User: What is the starting design, and how does it sit on its target? Here are the sequences.

Target, a DUF3883 domain-containing protein from Priestia megaterium: MGFNGEILVLNCEKQDLINHGRPDLAEQVVHTSVIEGDGAGFNTLSFTPHGEPKFIEVKTTTGGKGTPFTMTLNEVAFSEIHANHYYLYRLYNYNRIMNSGELYILEGDISRERELLATQFRVY

Starting minibinder: MEKIEFKPLKSNKERLEAVKELIKRYKDGDIDLVILMAYFDAFFGIKNPTKVVKEIIEHSKKNLLKGKDEKLAKKYISELEKYKDELEKEIEAN

Structure prediction before any mutation:
């Protein structure tokens, strides 16, 4: 589910760049989950039509707009450090058969945009 | 101050201006290494953007709170300086 939602966003990002006359940037969009897997702080590198980097974390749910989601500490920290280039794409009402869904976007430092509740801890 | 806007780079003159701006912004501290590497990927015709992104991810995992990595920074600045010199030579040859 999450992987397919990431692919949907990836393809939409590429198409948006093509539609804005930037197929050169569309060729440089990278789906990072395929490269490294989880834990990178973002799962897609894309660009605005003006070439500004977009570090995107896609969070997919079949649930409604208000469905809570989790972030790792690495993801939150990345959003704080690179707030001017960080985008959280919430893909909700995701339909697996149609490969479709609805999107809202949180921009910037996620800790400033939403309340965070710690739910999991790793003990060493 | 971290955002840099570039129109499509269709000429060597435009590419030269973009390279100079990236180097300047990084040296001035206006962008960090992660942002420099992302712009490098976008604007310099990288055949393997996957490799650049892998280095961004590896760097970010190691240095989430501090984006300093002098060895990696020297690598990317050296590549940008080399590309700048090549563009200057090509422009002078025309």
């Amino acid at each position: 589910m999450g992987f397919n939602g990431e692919i949907l966003v990836l393809n939409c990002e590429k198409q948006d760049l093509i539609n804005h006359g930037r197929p050169d940037l569309a060729e440089q969009v990278v789906h990072t989950s395929v490269i490294e897997g989880d834990g990178a702080g973002f799962n897609t590198l894309s660009f605005t039509p003006h070439g500004e980097p977009k570090f995107i974390e896609v969070k997919t749910t079949t649930g409604g707009k208000g469905t809570p989601f989790t972030m790792t500490l690495n993801e939150v920290a990345f959003s704080e450090i690179h707030a001017n280039h960080y985008y959280l794409y919430r893909l909700y009402n995701y339909n697996r058969i149609m490969n479709s869904g609805e999107l809202y976007i949180l921009e910037g430092d996620i800790s400033r945009e939403r309340e965070l509740l710690a739910t999991q801890f790793r003990v060493y | 101050m971290e955002k840099i806007e570039f129109k499509p780079l269709k000429s060597n003159k435009e590419r030269l201006e973009a390279v100079k701006e990236l180097i300047k912004r990084y040296k001035d501290g206006d962008i960090d290494l992660v942002i420099l590497m992302a712009y490098f990927d976008a604007f310099f015709g990288i055949k393997n953007p996957t490799k650049v992104v892998k280095e961004i991810i590896e760097h970010s995992k190691k240095n989430l709170l501090k984006g300093k990595d002098e060895k990696l920074a020297k690598k990317y600045i050296s590549e940008l300086e080399k590309y700048k010199d090549e563009l200057e030579k090509e422009i002078e040859a025309n």

Reply: The structures and binding effects are all predictions and may be mistaken. The binder's second helix lays Val34, Ile35, Ala38, Tyr39 and Ala42 across the target's Phe47, Pro53, Phe55 and His82. Its N-terminal loop runs beside target His50 and Glu52, while its third helix covers target Val30, Thr32 and Phe42.

User: With that as the baseline, what does the binder mutation pair p.Tyr39Leu/p.Phe43Tyr do?

Reply: Tyr39 rests on target Glu52 and Pro53, while Phe43 has no steady partner. The pair is predicted to destabilize the complex severely, and no reliable pose emerges. Losing Tyr39's broad ring may matter, but the two effects can't be separated.

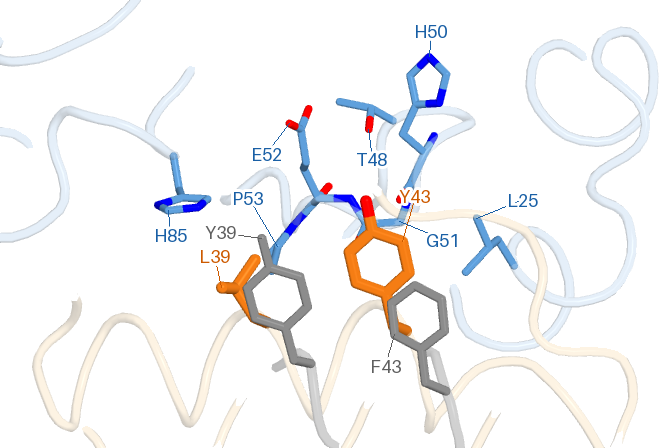
p.Tyr39Leu/p.Phe43Tyr overlaid on the baseline pose near Glu52 and Pro53, with old side chains gray, new ones orange and target residues blue. Here and below, any dashes link polar atoms that lie close in one sampled model; the text goes by what most predictions agree on, which may be fewer bonds.

User: What about p.Glu5Lys?

Reply: Glu5 lies against target His50 and Glu52, close to the latter's negative charge. Predicted binding is essentially unchanged, so the baseline stays. Lysine keeps both contacts, and binder Phe6 gains a backbone hydrogen bond to target Arg22. The charge repulsion apparently costs little.

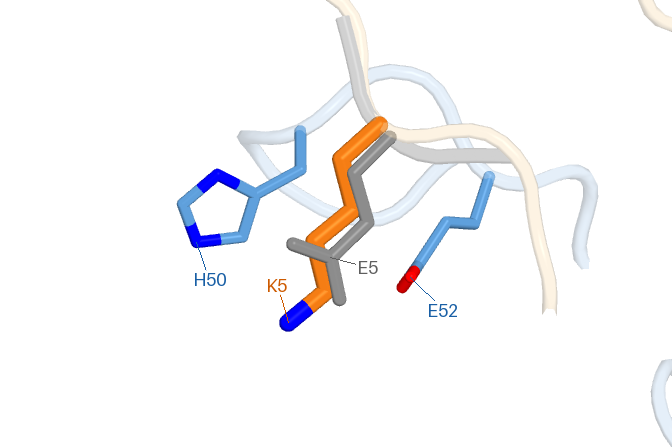
p.Glu5Lys beside target His50 and Glu52.

User: And p.Glu2Pro/p.Pro49Arg?

Reply: Glu2 grazes target Asn84, and Pro49 sits on target Gln28 and Val30. The calculation disfavors the pair. Pro2 has no steady contact, Arg49 keeps only Gln28, and binder Val53 and Ile57 lose target Thr32 and Phe42, respectively. Removing the rigid Pro49 may unsettle the third helix.

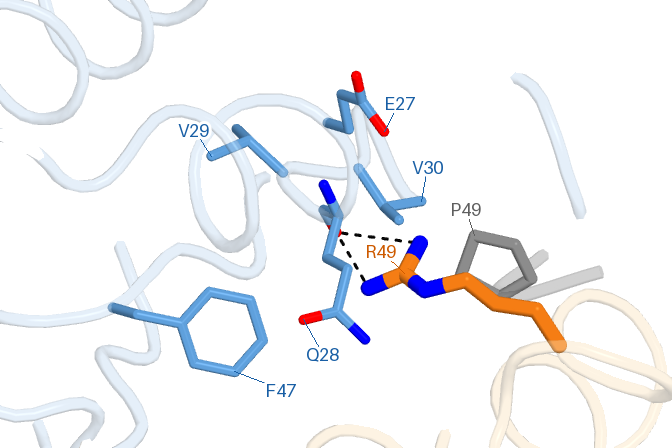
p.Pro49Arg near target Gln28 and Val30.

User: How does p.Asp32Glu fare?

Reply: Asp32 hydrogen-bonds to target His82. The mutation is predicted to weaken binding greatly, leaving no dependable pose. Since the charge is the same, reach is the likely issue: an extra methylene could misplace the carboxylate.

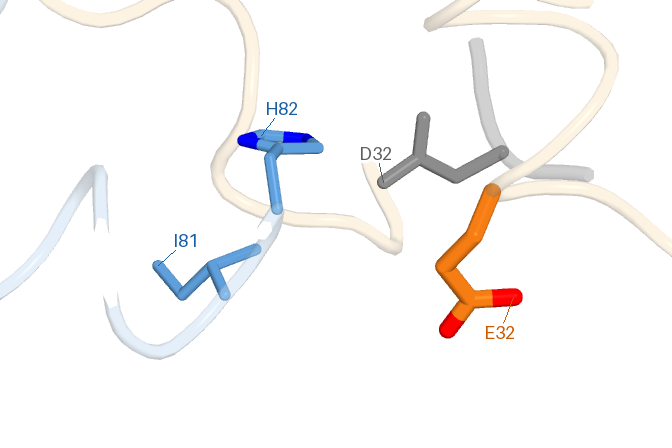
p.Asp32Glu overlaid on the baseline pose beside target Ile81 and His82.

User: What happens with p.Asp41Ile/p.Phe43Leu?

Reply: Asp41 only brushes target Gln28, Leu45 and Phe47, and Phe43 makes no lasting contact. This pair is predicted to boost binding and becomes the baseline. Ile41 packs against Gln28 and Phe47, Leu43 stays off the target, and binder Val53 loses target Thr32. A hydrocarbon plausibly suits this greasy patch better than a carboxylate, though Leu43 may contribute indirectly.

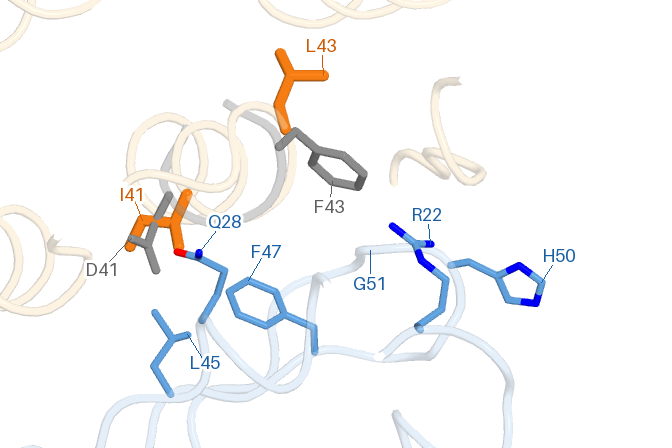
p.Asp41Ile/p.Phe43Leu near target Gln28, Leu45 and Phe47.

User: What does p.Gly45Lys do?

Reply: Gly45 hardly reaches target Gln28. The calculation is indifferent, and glycine stays. Lysine makes the same glancing contact, probably remaining mostly in solvent, while binder Lys3 picks up target His85.

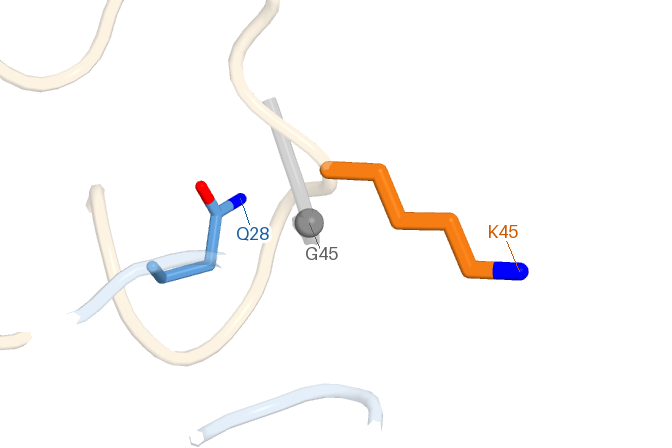
p.Gly45Lys beside target Gln28.

User: And p.Ile35Leu?

Reply: Ile35 nestles against target Phe55, His82 and His85. The mutation is predicted to stabilize the complex and joins the baseline. Leucine keeps those partners, while binder Tyr39 and the backbone of Ile4 gain hydrogen bonds to target Glu52. Moving the side chain's branch outward may let its neighbors settle better.

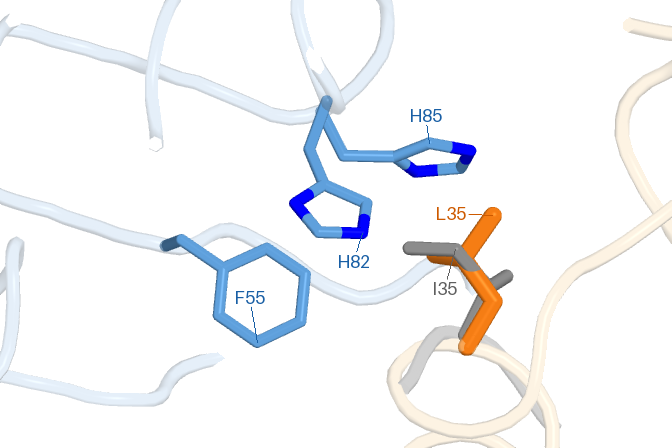
p.Ile35Leu among target Phe55, His82 and His85.

User: How about p.Lys3Tyr/p.Gly45Thr?

Reply: Lys3 leans on target Glu52, and Gly45 skims target Gln28. The calculation strongly disfavors the pair and finds no trustworthy pose. Tyrosine removes a positive charge beside an acid, and branched threonine could strain the glycine's loop. Either might be responsible.

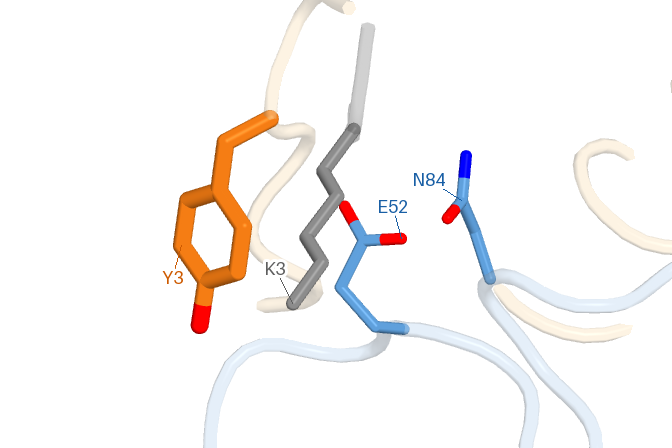
p.Lys3Tyr overlaid on the baseline pose near target Glu52 and Asn84.

User: What comes of p.Leu35Ala/p.Ala38Gly?

Reply: Leu35 contacts target Phe55, His82 and His85, and Ala38 contacts target Pro53 and Phe55. Together the mutations are predicted to diminish binding. Both smaller residues merely graze the target. Binder Ile56 gains target Phe55, but Val34 loses target Phe78, and Tyr39 loses its hydrogen bond. The interface's center is probably left underfilled.

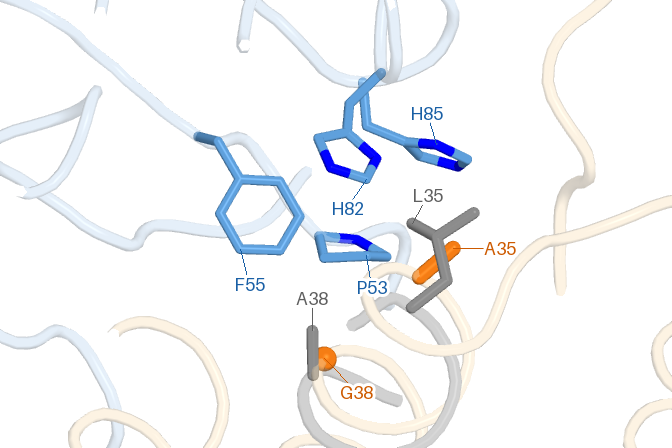
p.Leu35Ala/p.Ala38Gly facing target Pro53, Phe55, His82 and His85.

User: And p.Phe6Met/p.Tyr39Leu?

Reply: Phe6 touches target Gly51, while Tyr39 packs against target Pro53 and Glu52, hydrogen-bonding to the latter. This round is predicted to weaken binding. Met6 keeps Gly51 and makes a backbone hydrogen bond with target His50, but Leu39 retains only Pro53, and binder Ile4 loses its bond to Glu52. Both rounds containing Leu39 suggest that tyrosine's ring and hydroxyl are useful, though neither isolates it.

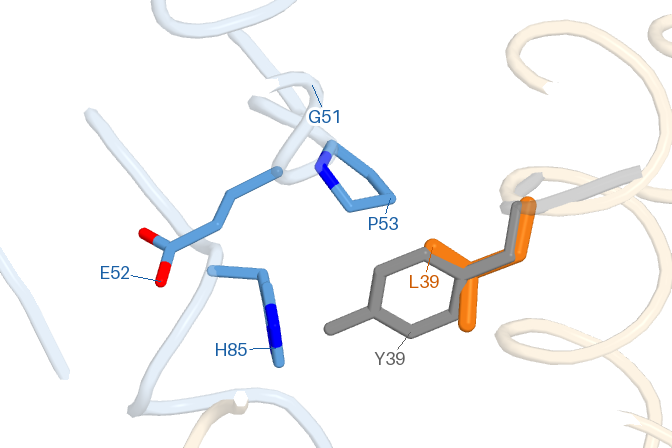
p.Tyr39Leu near target Glu52, Pro53 and His85.

User: What about p.Ala38Glu/p.Ile57Leu?

Reply: Ala38 sits on target Pro53 and Phe55, and Ile57 on target Thr32, Ala40 and Phe42. A large destabilization of the complex is predicted, with no credible pose. Glutamate would push a charge into a tight nonpolar spot, though Leu57 may share the blame.

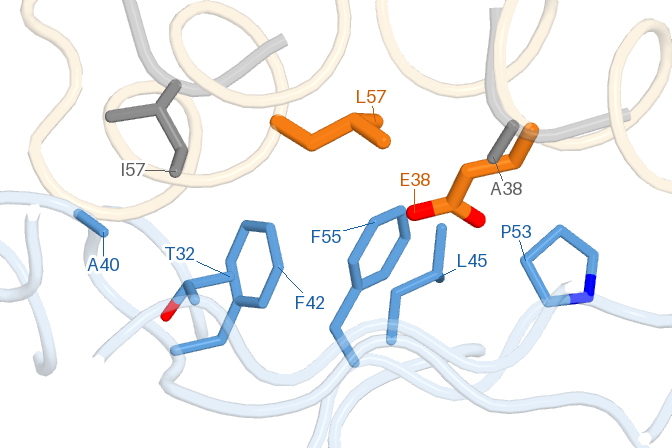
p.Ala38Glu/p.Ile57Leu overlaid on the baseline pose near target Phe42, Pro53 and Phe55.

User: How does p.Pro8Thr/p.Ala42Val do?

Reply: Pro8 brushes target Arg22, and Ala42 meets target Phe47. Predicted binding stays level, so neither is kept. Thr8 has no steady partner, while Val42 adds target Leu25 and Gly51. There seems to be room for valine, but extra contacts bring no net gain here.

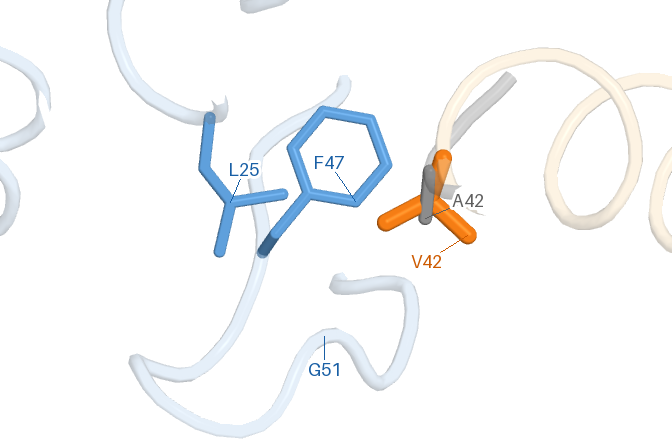
p.Ala42Val against target Leu25, Phe47 and Gly51.

User: And p.Gly45Lys/p.Lys61Gln?

Reply: Gly45 lies just within reach of target Gln28, and Lys61 touches target Gly39. The pair is disfavored by the calculation. Lys45 forms a salt bridge with target Glu27, and Gln61 hydrogen-bonds to Gln28, but binder Leu35 loses target His82, and Ile4 loses its bond to target Glu52. The binder appears to shift, perhaps trading central packing for exposed polar contacts.

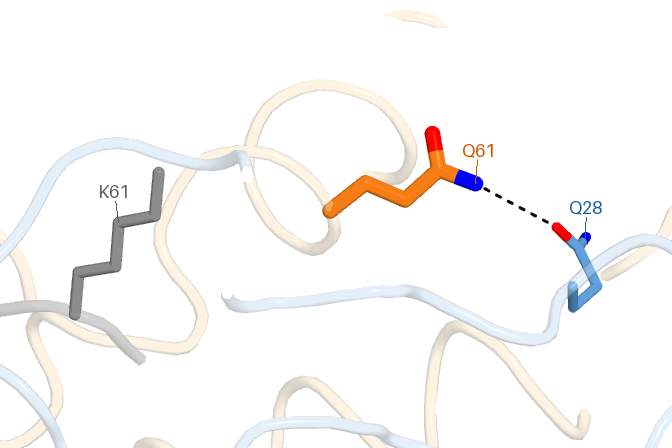
p.Lys61Gln beside target Gln28, with the old binder overlaid on the new pose.

User: What does p.Ala38Lys do?

Reply: Ala38's methyl group tucks against target Pro53 and Phe55. The mutation is predicted to diminish binding drastically, and no convincing pose remains. Together with the glutamate result, this suggests that the site cannot house a long side chain of either charge.

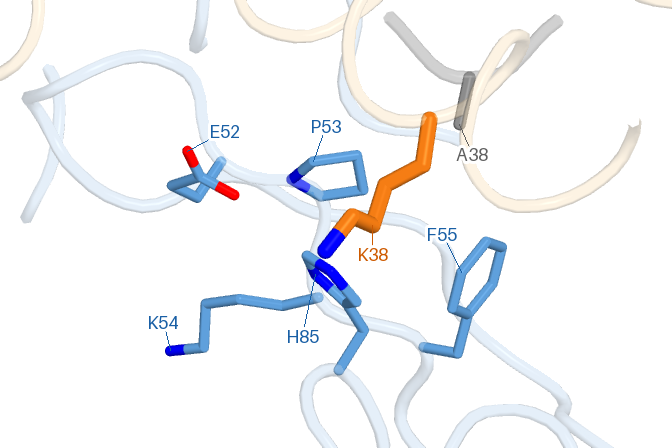
p.Ala38Lys overlaid on the baseline pose near target Pro53 and Phe55.

User: What about p.Leu35Tyr/p.Asn63Ser?

Reply: Leu35 fits among target Phe55, His82 and His85, whereas Asn63 has no steady partner. The calculation heavily disfavors this pair. Ser63 stays clear of the target, and Tyr35 packs against and hydrogen-bonds to His85 but loses the other two. Its ring is probably too bulky for the site.

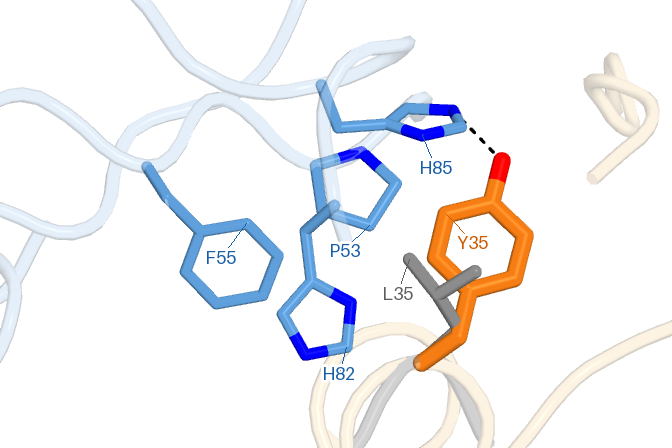
p.Leu35Tyr near target Phe55, His82 and His85.

User: And p.Glu5Lys/p.Glu79Leu?

Reply: Glu5 now only grazes target Glu52, and Glu79, in the fourth helix, makes no lasting target contact. The pair is predicted to strengthen binding and becomes the baseline. Neither new residue steadily touches the target. Binder Lys61 gains target Gln28 and Leu65 gains target Ala40, while Ile4's bond and Tyr39's packing with Glu52 disappear, as does Leu35's contact with target His82. These contacts don't explain the gain, and the earlier neutral p.Glu5Lys result came on a different baseline, so credit remains unassigned.

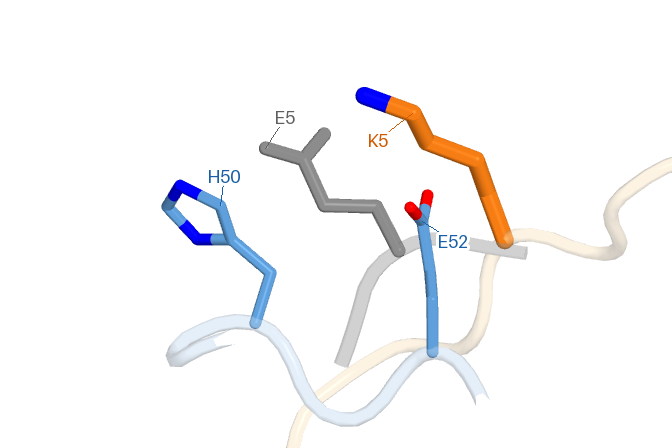
p.Glu5Lys near target His50 and Glu52.

User: Which design comes out best overall?

Reply: The one carrying p.Glu5Lys/p.Ile35Leu/p.Asp41Ile/p.Phe43Leu/p.Glu79Leu. It is predicted to bind far more strongly than the start, with a confidently modelled interface.

Final sequence: MEKIKFKPLKSNKERLEAVKELIKRYKDGDIDLVLLMAYFIALFGIKNPTKVVKEIIEHSKKNLLKGKDEKLAKKYISLLEKYKDELEKEIEAN

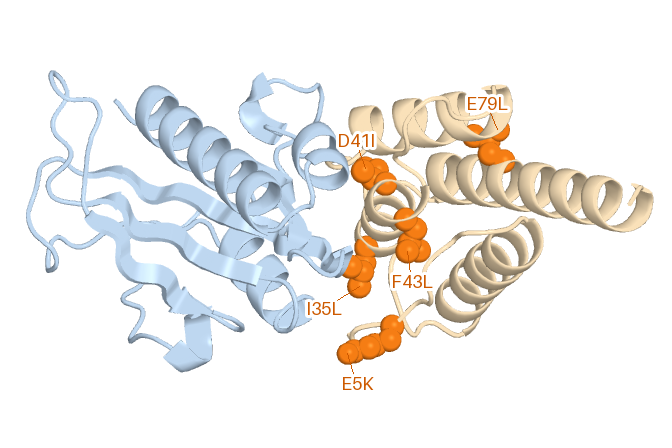
The final complex, with the target pale blue, the binder pale orange and side chains that differ from the start as orange spheres.

User: So what does this target want from a binder?

Reply: The predictions favor a closely fitted nonpolar face on the second helix. Binder Val34 covers target Phe42, Phe55, Phe78 and His82. Position 35 does best with leucine, and position 38 with alanine, both against target Pro53 and Phe55. Beside target Phe47, they favor isoleucine at 41, introduced together with Leu43, and accept alanine or valine at 42.

Around that face, they favor keeping binder Asp32 for its short reach to target His82, Tyr39 over target Pro53 with a hydrogen bond to His85, and Lys3 in a salt bridge with target Glu52. Support for the last two comes from paired mutations. In the final model, binder Leu64 and Leu65 take over from the third helix in covering target Val30, Thr32 and Phe42, though neither is tested by mutation.

The calculations argue against lengthening Asp32, putting long charged side chains at 38, shrinking 35 and 38 together, and probably a bulky ring at 35. New polar contacts at the rim don't appear to make up for lost central packing.